# A Helical Minibinder on the Surface of a Bacterial DUF3124 Protein

The surface covered by the binder is a stretch of β-sheet on a bacterial DUF3124 domain-containing protein. Its strands display aromatic side chains beside an arginine, with loops and a short helical turn at the rim. The binder, 64 residues long, lies across it mainly through its second and third helices.

Target sequence: MKKNLTIIASLVFILSCSIFDNKEDRPGKIPIQELMAAPDTLYIDSQPFVLRTYMWRDFQPISPPDGKPLIAIFWVYSADSTKIPESLTANAAWIINENKIWDTYLTGEEPPPSQQQPYQLYEVARNGPKWGPGIEVDVVLQLQSNTDGNKHLIRASTQFIGRTD

Starting binder: QPKKYSPEEVRREYQRHAAASGGPFSPEELGIMLADLKAKFPDYSPFELFDLLQQFQREEAARR

Folding the sequences together gives this model.
Amino acid sequence: MKKNLTIIASLVFILSCSIFDNKEDRPGKIPIQELMAAPDTLYIDSQPFVLRTYMWRDFQPISPPDGKPLIAIFWVYSADSTKIPESLTANAAWIINENKIWDTYLTGEEPPPSQQQPYQLYEVARNGPKWGPGIEVDVVLQLQSNTDGNKHLIRASTQFIGRTD
Amino acid sequence: QPKKYSPEEVRREYQRHAAASGGPFSPEELGIMLADLKAKFPDYSPFELFDLLQQFQREEAARR
């Protein structure tokens, strides 16, 4: 998407106009009931996917006294170890803390080489709320196919927010 | 049917990575650790490893 265009589409240069200045800092609202209804095993074209997370708050001595914001790592794993179609991406996340929701686009941060495996998607969300540490939350990710645009939700329940010092 | 490697062996390798990090895992360090654990403990499914990592986080939190 780099460039510039679109309501209008797509590429840009210099423009004094943003390309398509996206006023949306956040994914669209999804009711919490719909988020919580998302399956923990998602099937797309009979291929099963599951979601796992690793999340923490950083309280090293150089961090602020109340710790750094939440960082979350997400894996969408092909549960039968088959290759994930290159057309699928994970592009948005909702982390649910009781009745509070942190929603964010996933930035498409390049995975480290060790995580570039054909049977998983790897994503990172940074600058989350200062929740926890030491609490459990539910996590929902959106997968989207770039061939048909279809969106799918997948959930991981009872995920822990840890602490590092 | 029994695991070739115990959860305690997995914990020991997790702790080795945590000590080498010297602090919080960066996303890169965590990815390297997970790849290492998958390679060293092939009798653990990815889901079992992810669940163990969260268990270790919970245990660390309980010690505070």

All structures and effects on binding are computed by structure prediction, not measured. Each variant is built on the best design so far, the current lead, and compared with it. Substituted residues always belong to the binder, and the partners they contact to the target.

## 1. E28M+P46I+Q57N

E28 rests against the target's P112, and P46 against Y77. Q57 lies on Y54 and F160 and hydrogen-bonds to the M55 backbone. The predicted effect of replacing them together is unfavorable. No reliable binding geometry emerges, and the loss cannot be traced to one substitution.

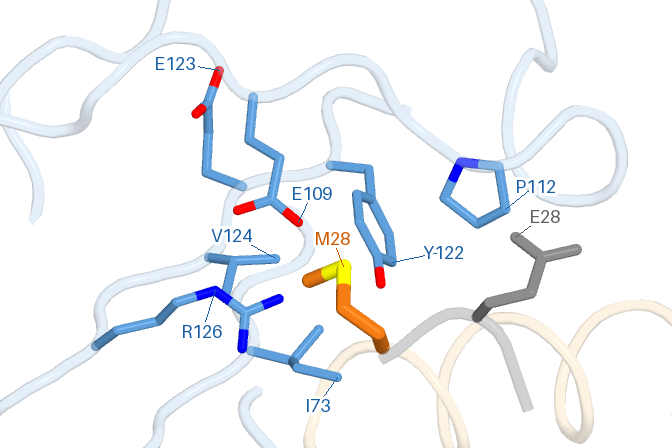
E28M laid onto the earlier pose near target P112, Y122 and V124, with the old side chain gray, the new one orange and target residues blue. Dashes in these pictures mark polar contacts in a single prediction; the text goes by what most predictions agree on, which may be fewer bonds.

## 2. L30E+I32V+L34I

In helix 2, L30 nestles against the target's Y54, I73 and W75, I32 grazes S114, and L34 leans on W75. Modelling suggests much poorer binding. The pose is uncertain, but a carboxylate plausibly suits this hydrophobic patch badly, and β-branched residues may weaken the helix.

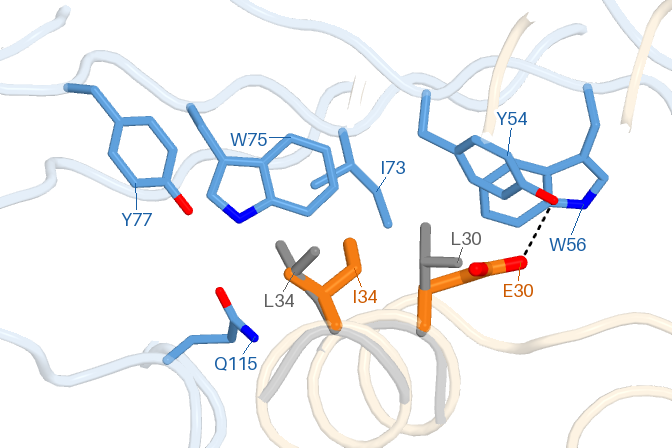
L30E and L34I with target Y54, I73 and W75.

## 3. R64N

The terminal R64 forms a salt bridge with the target's D165 but also lies against the like-charged R163. The mutant should bind about as avidly as the current lead and is not kept. N64 finds no lasting partner, while binder K38 gains a hydrogen bond to Y77. Attraction and repulsion may have roughly cancelled at this terminus.

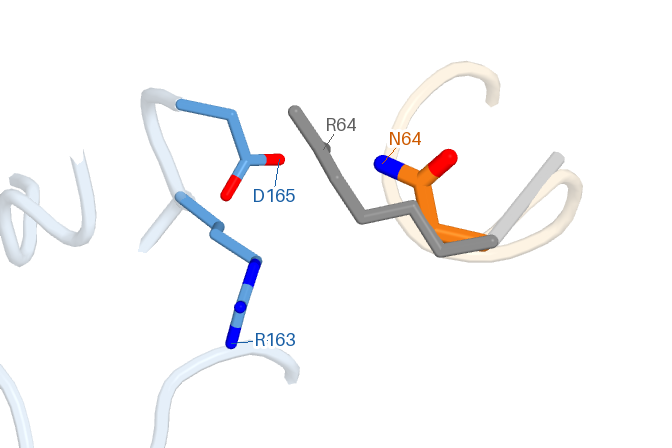
R64N with target R163 and D165.

## 4. Q54E

Q54, in helix 3, hydrogen-bonds to the target's Q159 and to the backbone of T53 and F160. The sequence containing Q54E is predicted to bind more loosely. Its placement is unresolved. Glutamate keeps glutamine's shape but cannot donate hydrogen bonds, which probably disrupts this network.

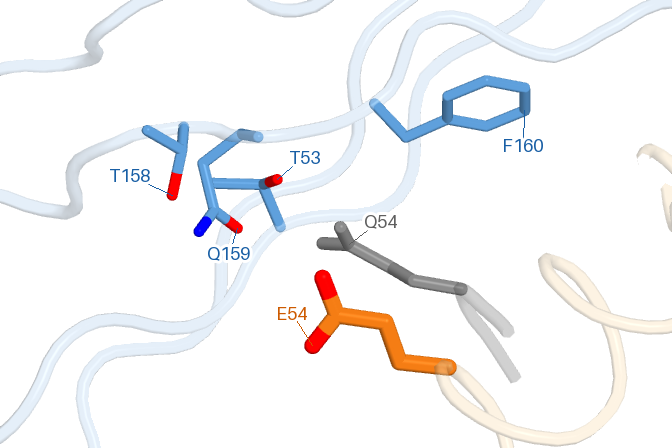
Q54E with target T53, Q159 and F160.

## 5. E28I+L30W+G31H

E28 touches the target's P112, L30 covers Y54, I73 and W75, and the G31 backbone hydrogen-bonds to Q115. With these substitutions installed, the design is expected to be an inferior binder. It has no dependable pose; the new rings may crowd the face of helix 2.

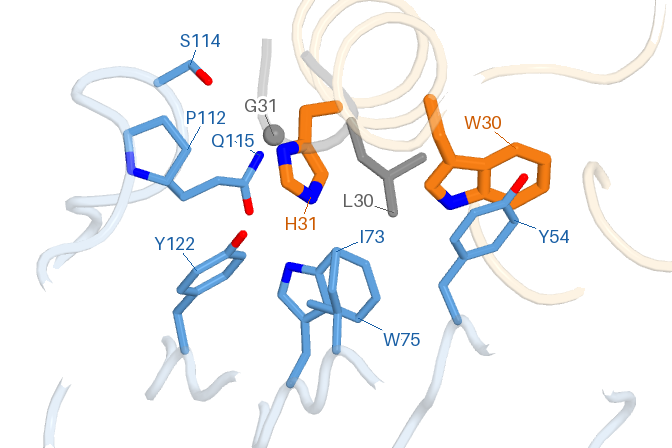
G31H and L30W with target Y54, W75, Q115 and Y122.

## 6. D51Q

D51, in helix 3, forms a salt bridge with the target's R52. Against the current lead, the computed outcome is strongly negative for binding. No clear pose remains. Glutamine is polar but uncharged, so the lost ion pair is the likely cause.

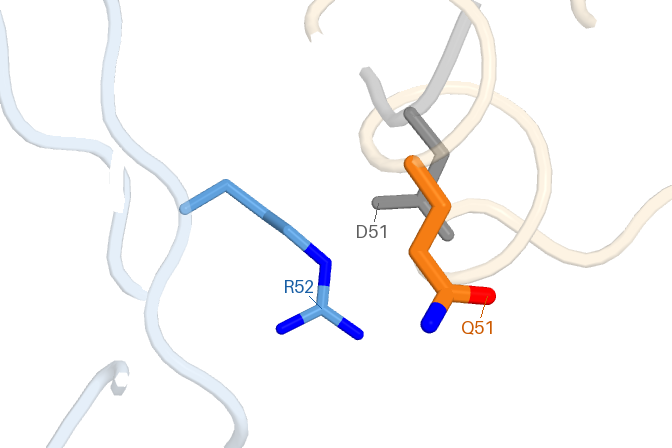
D51Q with target R52.

## 7. E28Y+L30R+Q54R

E28 meets the target's P112, L30 the patch around W75, and Q54 the polar groups of T53, Q159 and F160. The combination is predicted to be unfavorable. The complex is poorly defined, though long, charged arginines seem ill suited to both a hydrophobic patch and a close-fitting amide site.

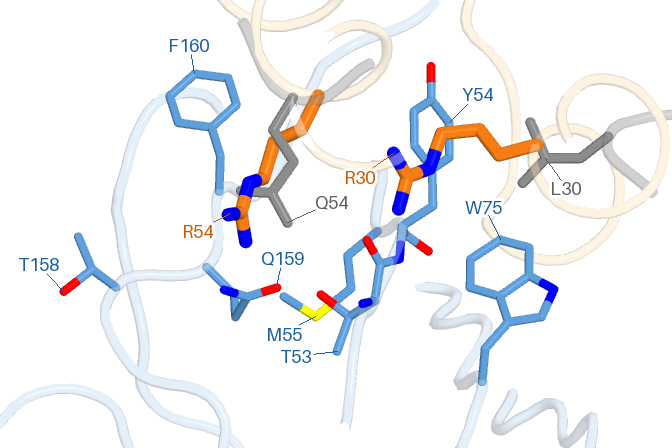
Q54R and L30R laid onto the earlier pose near target T53, Y54, W75 and F160.

## 8. D51F

Here phenylalanine replaces the aspartate paired with the target's R52. The calculation suggests far poorer binding, and no trustworthy pose results. An aromatic ring can stack on arginine, but it apparently replaces the negative charge no better than glutamine does.

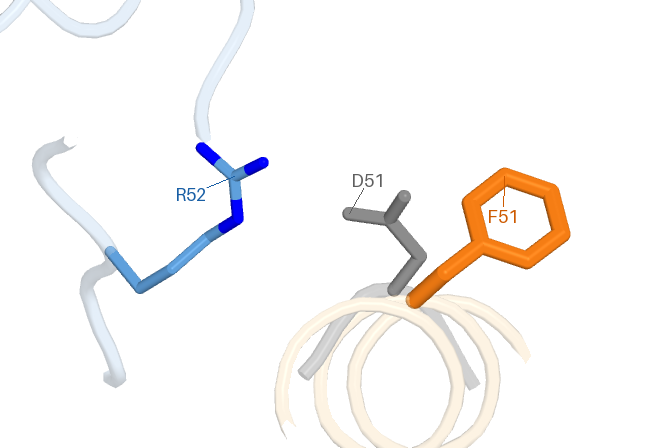
D51F with target R52.

## 9. Q57L

Q57 lies against the target's Y54 and F160 and bonds to the M55 backbone. The mutant should bind much as the current lead does and is set aside. L57 keeps the aromatic contacts and reaches G162, perhaps offsetting the lost backbone bond. Elsewhere, binder F47 leaves R52, and binder Q54 loses its bond to Q159.

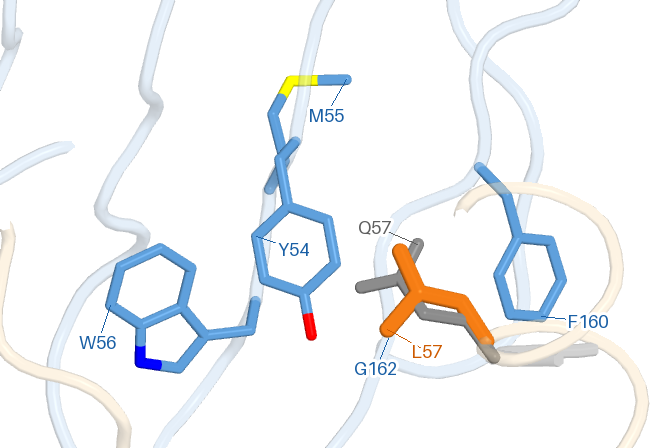
Q57L with target Y54, M55, F160 and G162.

## 10. G23D+L30Q+R58T

G23 brushes the target's Q60, and L30 covers Y54, I73 and W75. R58 pairs with E136, bonds to the T158 backbone and rests on F160. This sequence is predicted to bind about as tightly, so the lead stands. The pose shifts: D23 and T58 have no stable partners, while Q30 touches W75 and hydrogen-bonds to Q115. New bonds from the helix 2 backbone to S114 and Q115 may compensate for the losses.

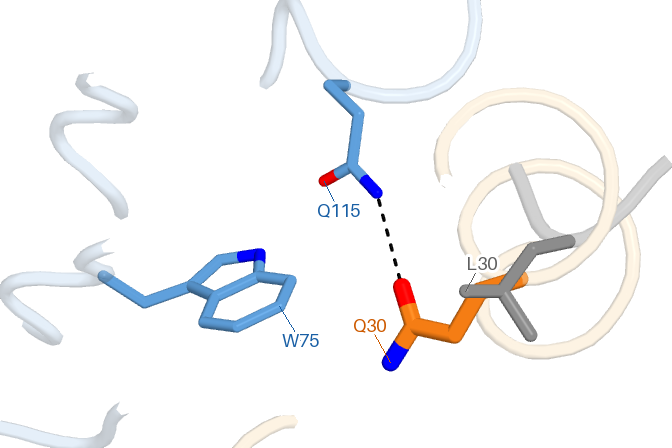
L30Q with target W75 and Q115, the old binder laid onto the new pose.

## 11. S21R+D36S+F47D

S21 and D36 make no persistent target contact, whereas F47 lies among V50, R52, Y77 and A79. With these substitutions, the design is expected to be a superior binder, and it becomes the current lead. D47 forms a salt bridge with R52 and hydrogen-bonds to Y77, which binder F50 now also touches. R21 and S36 stay off the interface, so the added acid is the likeliest contributor, though it is not tested alone.

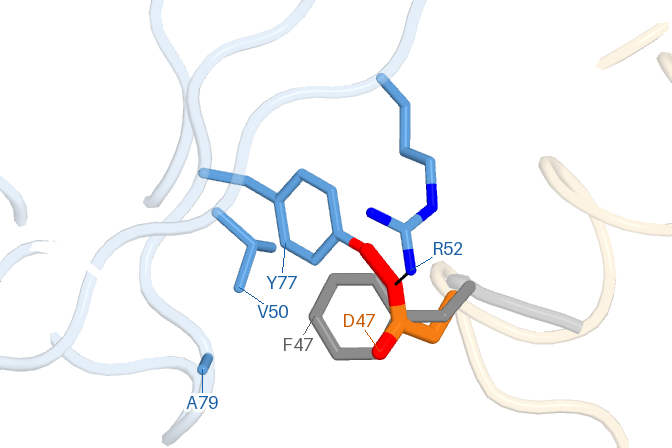
F47D with target V50, R52, Y77 and A79.

## 12. Q57M

Q57 still contacts the target's Y54, F160 and M55 backbone. The computed outcome is positive for binding, and Q57M joins the current lead. Yet M57 has no consistent partner. The binder shifts, bringing its P27 to Y54, L34 to Y77 and K38 to S81, while its Y14 and P24 lose contacts. The benefit may come from this repositioning; the contacts do not explain why methionine differs from leucine.

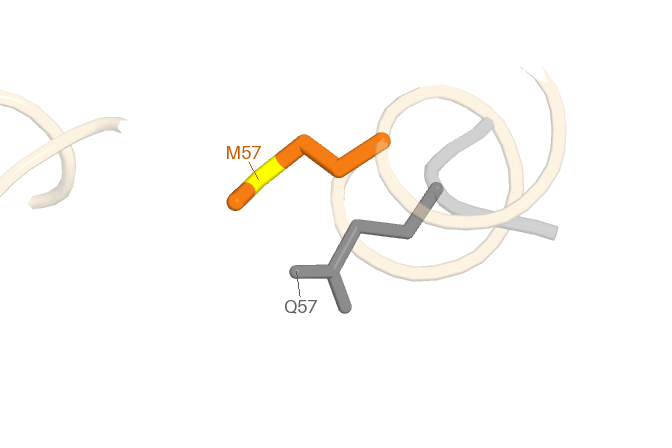
Q57M, the old binder laid onto the new pose, with no target residue near enough to draw.

## 13. E28R+D47E+R58E

E28 touches the target's P112 and bonds to S114, D47 meets V50 and Y77 and pairs with R52, and R58 is now free. The predicted effect is highly unfavorable. E47 keeps the salt bridge but leaves Y77, as does binder L34, and neither R28 nor E58 engages the target. These losses may contribute, but no single cause is isolated.

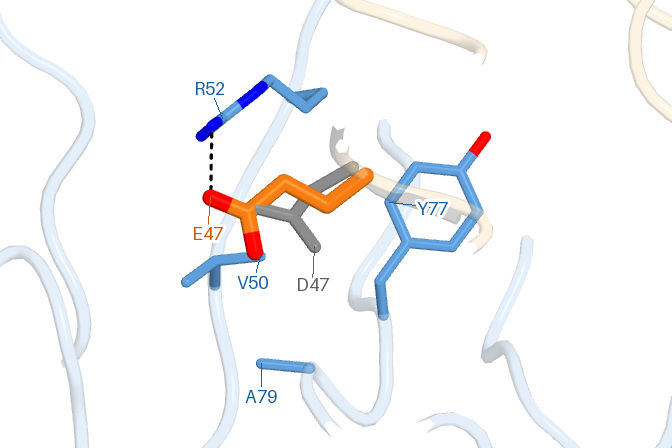
D47E with target V50, R52 and Y77.

## 14. G31E+M33D+Y44W

G31 skims the target's S114 and Q115, M33 has no regular partner, and Y44 just reaches S81. Modelling suggests markedly poorer binding. E31 settles against Q115 and hydrogen-bonds to Y122, D33 remains unengaged, and W44 only grazes S81. These contacts do not explain the decline; aspartate might destabilize helix 2.

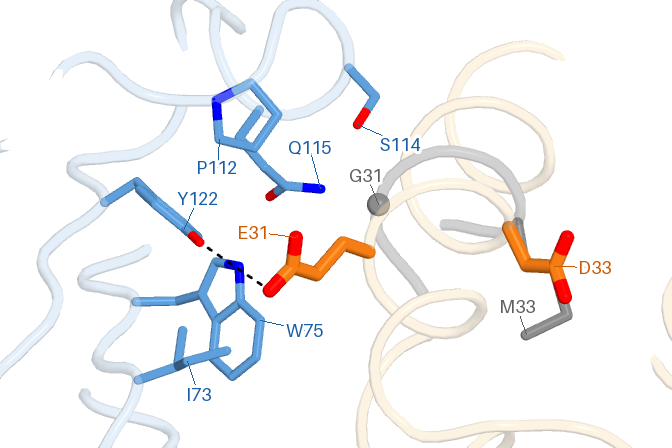
G31E and M33D with target S114, Q115 and Y122.

## 15. E28D+L34F+D51N

E28 contacts the target's P112 and S114, L34 rests on Y77, and D51 pairs with R52. The mutant should bind far less avidly than the current lead. Its pose is indeterminate. Neutralizing position 51 fits the earlier losses there, although the other substitutions may share responsibility.

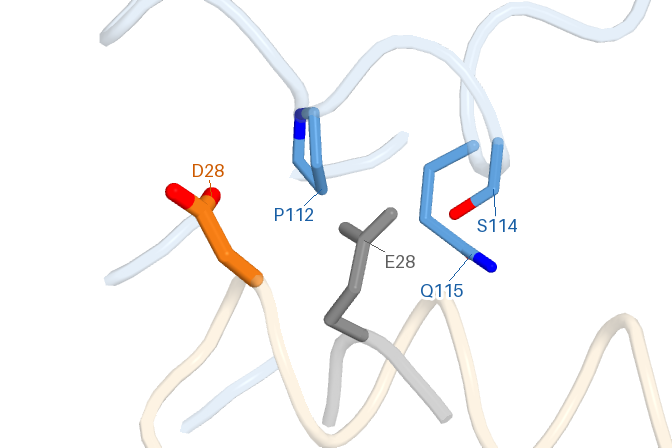
E28D with target P112, S114 and Q115.

## 16. P2L+G31E+S45Q

P2 has no steady partner, G31 skims the target's S114 and Q115, and the loop residue S45 lightly touches A79 and S81. This sequence is predicted to bind more tightly and becomes the current lead. L2 stays free. E31 lies against Q115 and Y122, bonding to the former through its backbone and also to the latter. Q45 reaches along A79 and D80 to hydrogen-bond with S81. Both longer side chains plausibly bridge gaps at the rim, but G31E also appears in variant 14, so its benefit is unproven.

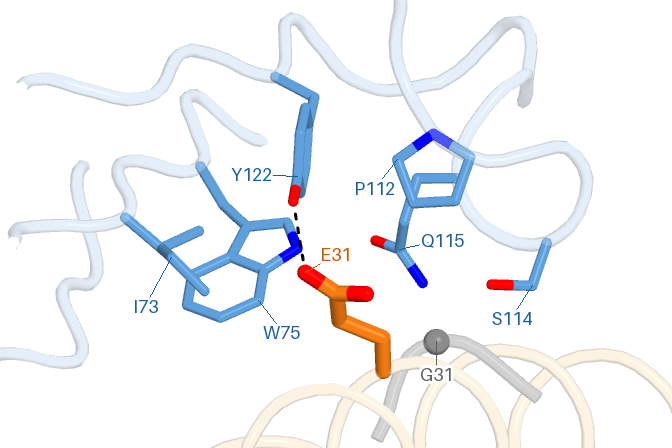
G31E with target S114, Q115 and Y122.

## 17. E31K+K38R+D47N

E31 engages the target's Q115 and Y122, K38 bonds to S81 and lies on Y119, and D47 touches V50 and pairs with R52. With these replaced, the design is expected to be a weaker binder. K31 preserves the glutamate's contacts and adds I73 and P112. However, R38 loses the S81 bond and N47 the salt bridge, which probably outweighs the extra packing.

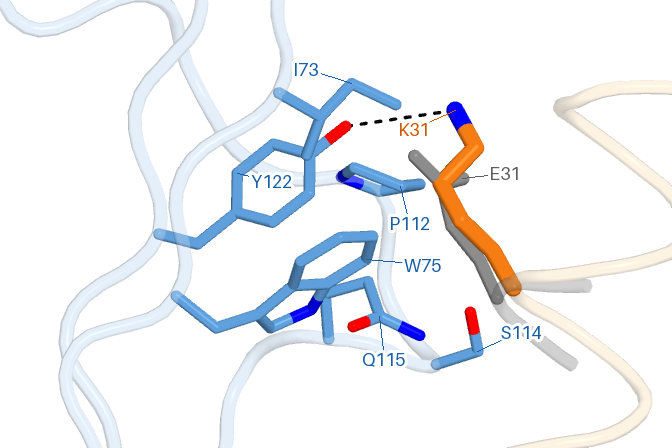
E31K with target I73, P112, Q115 and Y122.

## 18. Y44H+Q45W+P46F

Y44 grazes the target's S81, Q45 follows the loop from A79 to S81, and P46 fits against Y77, S81 and Y119. The computed outcome is sharply negative for binding. The binder adopts a different pose in which none of the new residues holds the target. Bulky rings may not fit this turn, and removing proline may loosen the start of helix 3.

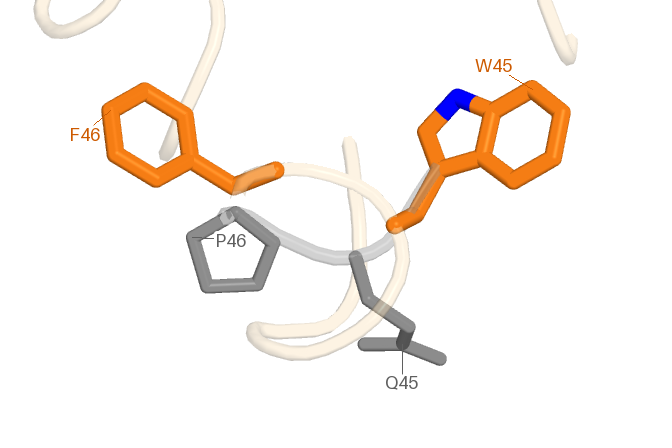
P46F and Q45W, the old binder laid onto the new pose, with no target residue near enough to draw.

## The final design and what the surface favors

The best design is variant 16, carrying P2L+S21R+G31E+D36S+S45Q+F47D+Q57M. It is predicted to bind far better than the start, with a confidently modelled interface.

Final binder: QLKKYSPEEVRREYQRHAAARGGPFSPEELEIMLASLKAKFPDYQPDELFDLLQQFMREEAARR

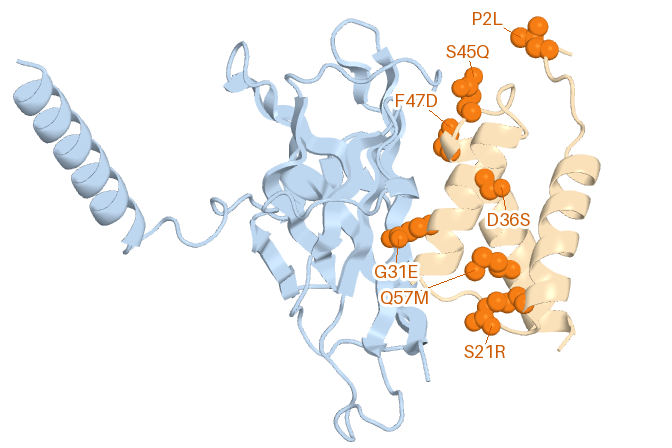
The final complex, with the target pale blue, the binder pale orange and side chains that differ from the start as orange spheres.

The predictions favor acidic side chains facing the target's R52. The clearest case is binder D51, with supporting evidence for aspartate at 47. Beside them, binder P27, L30, L34 and F50 provide nonpolar cover for the target's Y54, W56, W75 and Y77, and compact P46 fits against Y77 and Y119. At the rim, the models favor long polar side chains: binder E31 toward Q115 and Y122, and K38 and Q45 toward S81. Methionine is preferred at binder position 57, apparently through its effect on the pose.

The predictions argue most directly against neutralizing binder D51 or making Q54 acidic. Less certainly, because the substitutions come in groups, they disfavor charged or very bulky residues at binder position 30 and large rings at 45 and 46.